Designing a minibinder against YcaR

The starting design is a helical minibinder of 84 residues that rests its first and fourth helices against the bacterial protein YcaR, from the KDO2-lipid A biosynthesis cluster.

Target sequence: MARPEFDPWVRGILRCPIGRHELIDVTDEQGEPALQCAEDCEGPGRRRRYPWRGGIPVLLADDAVVVTVAD

Starting design: GKKKKKFKAGLQLFKIAMETVAEEDGLNVEEVEEEVEEIEESGESLEKLKKVADKLLKGPKAKKLKKFMRKWQKKFQDWIFKEP

Predicted structure:
Amino acid sequence: MARPEFDPWVRGILRCPIGRHELIDVTDEQGEPALQCAEDCEGPGRRRRYPWRGGIPVLLADDAVVVTVAD
Amino acid sequence: GKKKKKFKAGLQLFKIAMETVAEEDGLNVEEVEEEVEEIEESGESLEKLKKVADKLLKGPKAKKLKKFMRKWQKKFQDWIFKEP
Repeated sequence: MARPEFDPWVRGILRCPIGRHELIDVTDEQGEPALQCAEDCEGPGRRRRYPWRGGIPVLLADDAVVVTVAD
Repeated sequence: GKKKKKFKAGLQLFKIAMETVAEEDGLNVEEVEEEVEEIEESGESLEKLKKVADKLLKGPKAKKLKKFMRKWQKKFQDWIFKEP
């Protein structure tokens, strides 16, 4: 699923609220768009993923899902 | 509730954008964080964020961000007060 329409310049200046990492566009396990840290946030292979709600990126730690991306 | 979390999400969105602009332009990122936190704690309106940006941010990036804030103010308010 493509990410919601959003201001492309503002999208490029958004950062992870925890580690201030860049955010990449991903699709979660339910097929919904999300924003994921491009770097490990809390230990090796652990990255936060933030949802979109109502066309708004919800950059809150309490709404993030921690995912494991290390092989 | 739900309206409070939506309000926090909107504040966080603008806070993060303002912090990035301040950081890139060598401005006071910590003061941006403090001012936004006061708005969140008081439950004040998102309109106050534009005043913070006017006070603390300068330059062409700040102008672009304030333009975004004006364009998105209604959409954000509609989202906050949309039924859960």

On binder helix 1, A9, L13 and I16 cover a hydrophobic surface that includes target L14, P57, V58 and L59, with salt bridges on either side. Helix 4 lies across target W9, F6 and I56. All structures and binding effects here are computational predictions, with no experimental measurements behind them.

1. Binder K5 forms a salt bridge with target D63, while Q12 touches target L59 and L60 and hydrogen-bonds to the L59 backbone. Are K5E and Q12F likely to strengthen binding? No, they are probably neutral, and the start remains the working design. E5 only grazes target L60, and F12 rests on it without the hydrogen bond. The lost polar contacts may be dispensable, or offset by a new bridge from binder E33 to target R20.

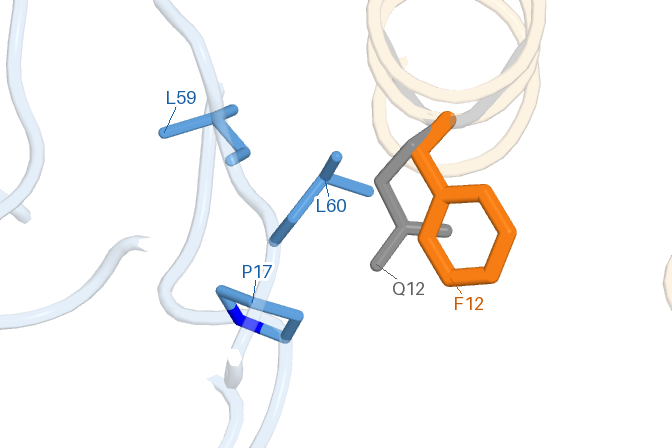
Q12F near target P17, L59 and L60, with the old side chain gray, the new one orange and target residues blue. Here and below, any dashes link polar atoms that lie close in one sampled model; the text goes by what most predictions agree on, which may be fewer bonds.

2. Binder K61 and L65 both lie against target W9. What affinity change is expected from K61F with L65Y? A decrease. Neither new ring makes much contact with W9, although binder V21 now reaches it, and binder F68 loses target F6. Bulky rings may fit here less readily than the original aliphatic chains.

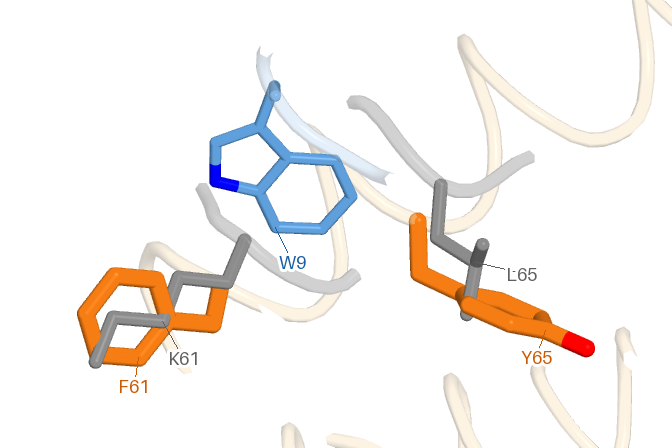
L65Y and K61F beside target W9.

3. Do K5Y and L65K, which replace the bridge to target D63 and a contact with target W9, make a weaker binder? Yes, binding is predicted to weaken. Y5 hydrogen-bonds to target R53 and D63, but K65 scarcely reaches W9, and binder K61 and K64 leave it. Losing the leucine plausibly costs more than the new contacts of binder V21 and F68 with W9 repay.

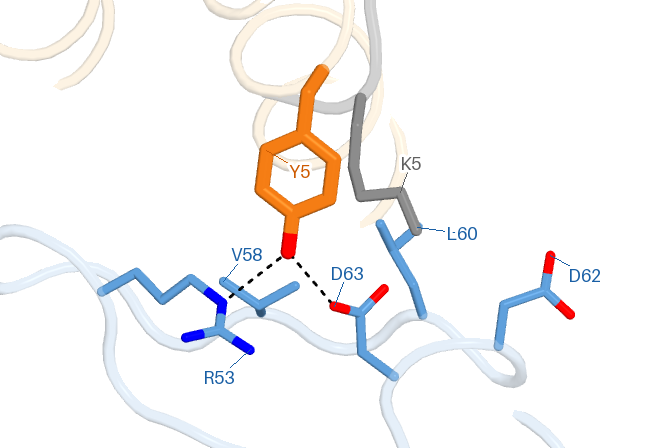
K5Y among target R53, V58, L60, D62 and D63.

4. Binder Q12 meets target L59 and L60, L65 meets target W9, and F68 meets target F6, D7 and V10. Are Q12I, L65F and F68I likely to strengthen binding? No, they probably weaken it greatly. The variant cannot be placed reliably on the target, so there are no contacts to explain the loss.

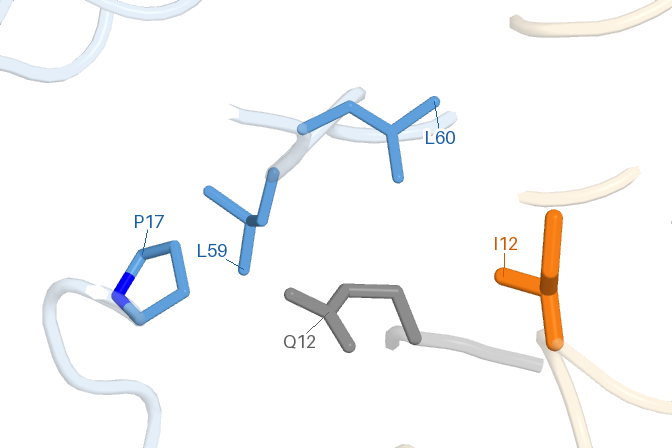
Q12I near target P17, L59 and L60, with the variant laid onto the working design's pose.

5. Binder L13 nestles among target F6, L14 and P57, and K64 leans on target W9. How is affinity expected to respond to L13I with K64D? It falls. I13 keeps only P57, suggesting that a chain branched near the backbone fills this site poorly. D64 still touches W9, though its charge may be unwelcome near target D7.

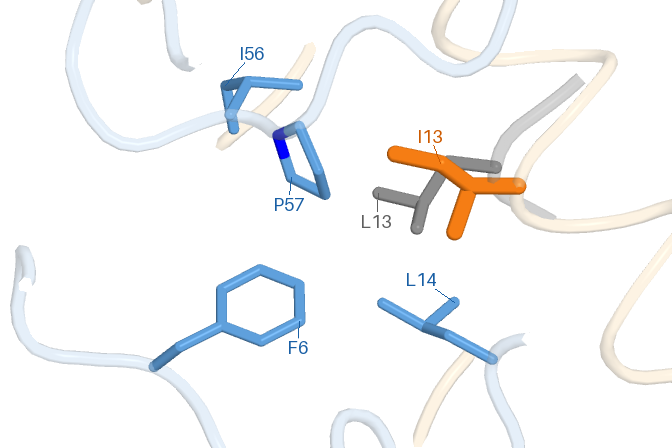
L13I among target F6, L14, I56 and P57.

6. Binder K5 pairs with target D63, and E19 and E23 both pair with target R20. Would K5P, E19D and E23V weaken binding? No, predicted binding is about equivalent, and the substitutions are not kept. All three bridges go, but V23 lies against R20 and binder E33 pairs with it, which may compensate.

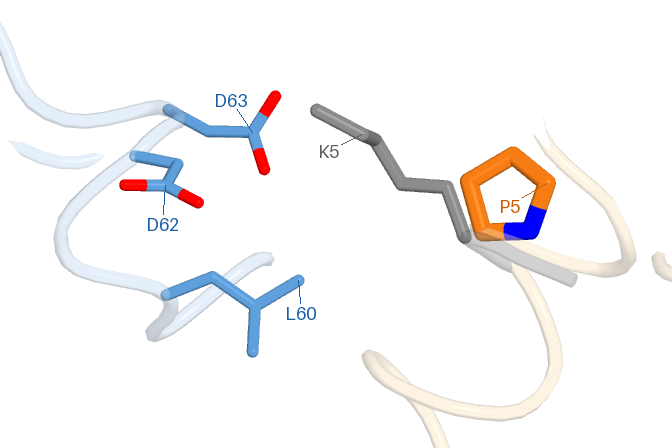
K5P near target L60, D62 and D63.

7. Binder L13 contacts target F6, L14 and P57, while W79 covers target R53 and I56. Is L13Y with W79S likely to tighten binding? No, it probably loosens it severely. Y13 keeps those contacts and adds target V10, but binder F68 loses F6, and S79 has no lasting contact. Removing the broad tryptophan ring is a likely cost, and crowding by tyrosine may add to it.

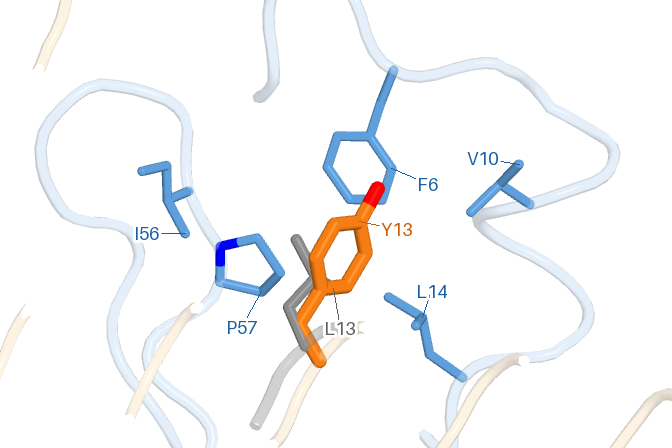
L13Y among target F6, V10, L14, I56 and P57.

8. Binder K5 bridges to target D63, and K61 and K64 rest on target W9. What is the expected affinity change for K5Y, K61I and K64F? A large decrease. Y5 again hydrogen-bonds to target R53 and D63, and F64 touches W9, but I61 hardly does. The binder shifts and its L13 loses target F6, so disturbed packing may outweigh the new bonds.

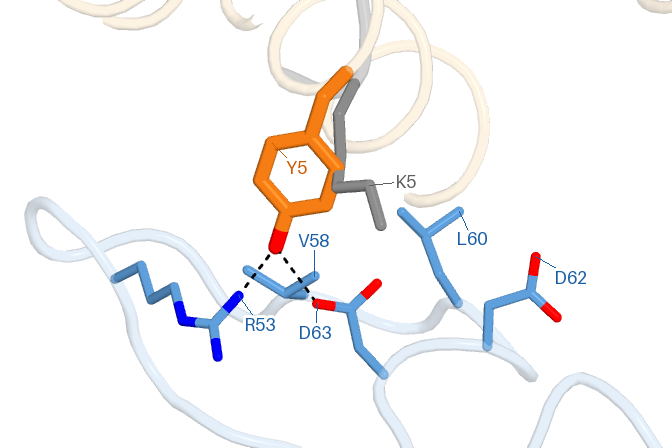
K5Y beside target R53, V58, L60, D62 and D63.

9. Binder E23 pairs with target R20, and L65 touches target W9. Do E23D and L65T give a weaker binder? Yes, according to the prediction. Neither new residue holds a target contact, probably because each reaches less far, and binder Q12 loses its hydrogen bond to the target backbone.

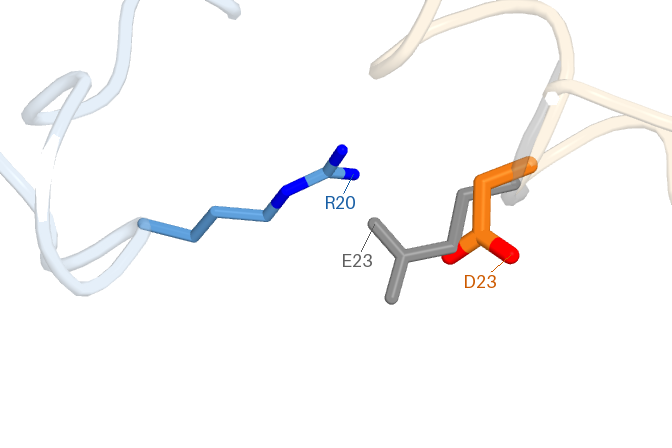
E23D and target R20.

10. Binder K5 bridges to target D63, and F68 sits against target F6, D7 and V10. Are K5V and F68H likely to improve binding? No, they probably weaken it. V5 loses the bridge, while H68 hydrogen-bonds to D7 and touches target W9 and V10 but gives up F6. Since losing that bridge is tolerated in steps 1 and 6, the smaller, more polar ring is the likelier cause.

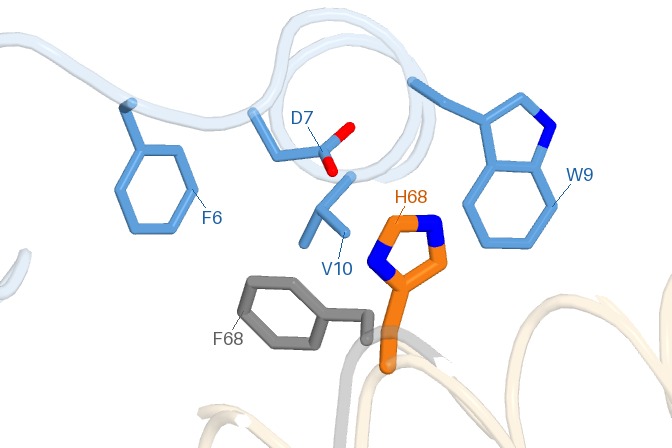
F68H among target F6, D7, W9 and V10.

11. Binder F68 contacts target F6, D7 and V10, and F76 contacts target I56. What affinity change is expected from F68W with F76I? An increase, and this variant becomes the working design. W68 keeps the same three partners, while I76 only brushes I56. The larger ring may cover its patch more fully, though the two substitutions are not tested apart.

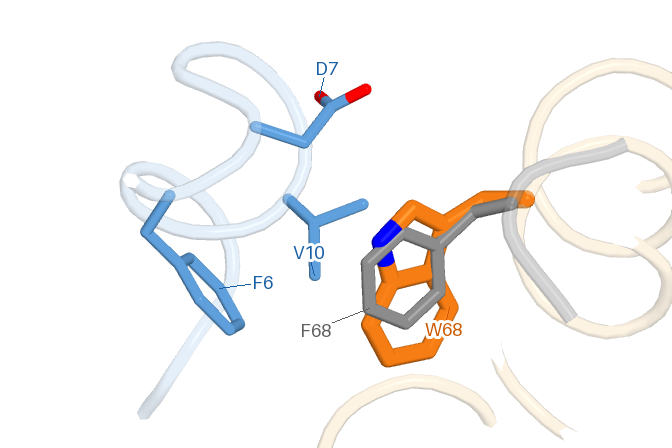
F68W beside target F6, D7 and V10.

12. Binder E19 and E23 pair with target R20, and K64 lies on target W9. Would E19P, E23D and K64Q weaken the new working design's binding? Yes, weaker binding is predicted. Q64 adds a hydrogen bond to W9, but both bridges go, with binder E33 pairing with R20 instead, and binder L13 loses target F6 and L14. Proline, which lacks a backbone NH, may unsettle helix 1.

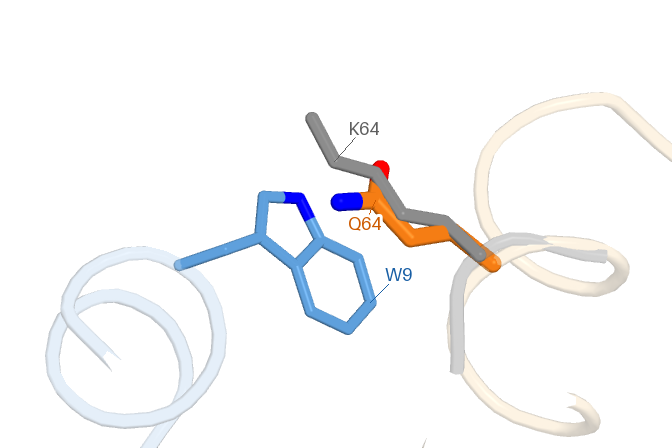
K64Q beside target W9.

13. Binder E19 bridges to target R20, and W72 spans target F6 and I56. Is E19L with W72N likely to strengthen binding? No, it probably weakens it sharply. L19 barely reaches R20, and N72 makes no stable contact. Step 6 tolerates losing the E19 bridge, which points to the missing tryptophan surface as the main cost.

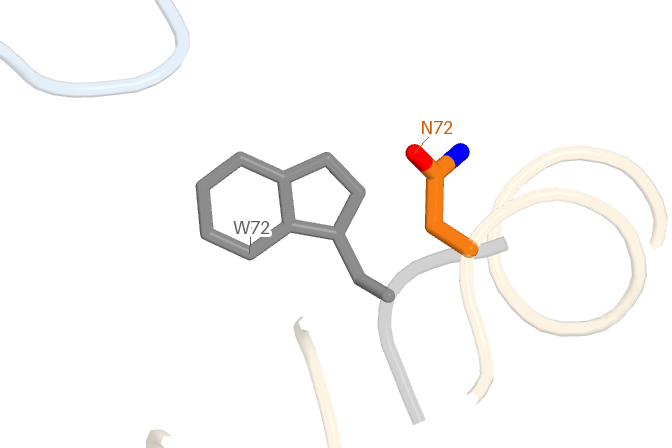
W72N, with the old binder laid onto the new pose and no target residue close enough to draw.

14. Binder K8 rests on target L60, and in the working design E24 pairs with target R15. What is the expected affinity change for K8H with E24K? None to speak of, so the working design stands. H8 only skims L60, and K24 puts a positive charge near R15. The original contacts seem to contribute little.

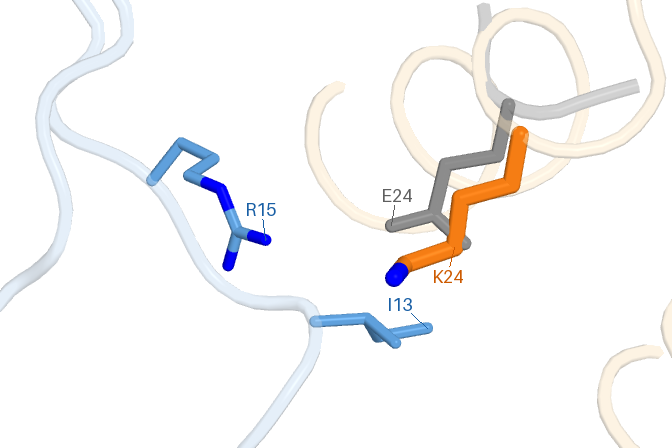
E24K near target I13 and R15.

15. Binder K8 touches target L60, L65 touches target W9, and W79 covers target R53 and I56 while hydrogen-bonding to the R53 backbone. Do K8A, L65A and W79Y make a weaker binder? Yes, a far weaker one is predicted. Both alanines keep their partners, and Y79 meets target R53, G54 and I56 without the hydrogen bond. That loss and the smaller side chains may together explain the drop.

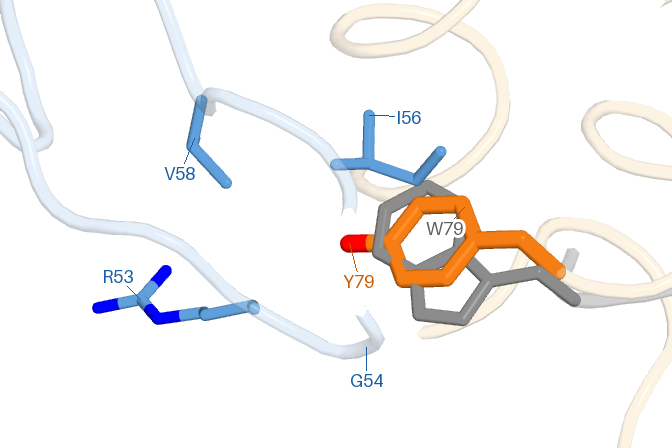
W79Y among target R53, G54, I56 and V58.

16. Binder K5 touches target L60 and bridges to target D63, F14 has no regular target contact, and K64 rests on target W9. Are K5R, F14M and K64R likely to strengthen binding? Yes, likely, and all three are kept. R5 retains the bridge, M14 still has no regular contact, and R64 stays on W9 while adding a bridge to target D7. That extra pairing is a plausible reason, although no variant isolates it.

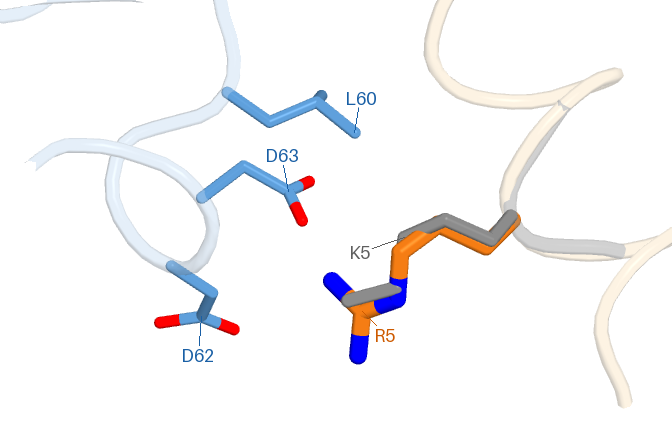
K5R near target L60, D62 and D63.

The best design overall comes from step 16 and carries K5R, F14M, K64R, F68W and F76I. It is predicted to bind better than the start, with a confidently modelled interface.

Final design: GKKKRKFKAGLQLMKIAMETVAEEDGLNVEEVEEEVEEIEESGESLEKLKKVADKLLKGPKAKRLKKWMRKWQKKIQDWIFKEP

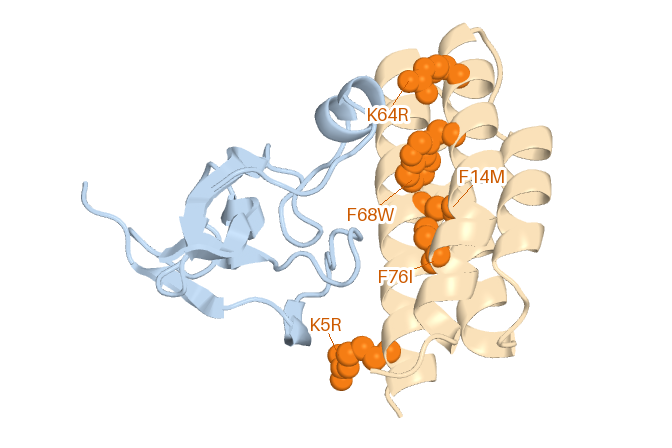
The final complex, with the target pale blue, the binder pale orange and side chains that differ from the start as orange spheres.

The predictions favor a hydrophobic interface built around large rings on binder helix 4: W68 on target F6, D7 and V10, W72 across target F6 and I56, and W79 on target R53 and I56. They also favor leucine at binder position 13, among target F6, L14 and P57, and at 65, against target W9. Every variant replacing either leucine fares worse, though always alongside other substitutions. Binder I16 and T20 make further contacts, but their preferences are untested.

Around this core, the predictions favor arginine at binder position 64, where it can reach both target W9 and D7, and accept it at 5, facing target D63. The bridges from binder positions 5, 19, 23 and 24 appear more negotiable than the hydrophobic packing. The predictions argue against shrinking the rings at binder 68, 72 or 79, replacing K61 with a hydrophobic residue, placing proline at 19, or giving up core packing for an extra hydrogen bond.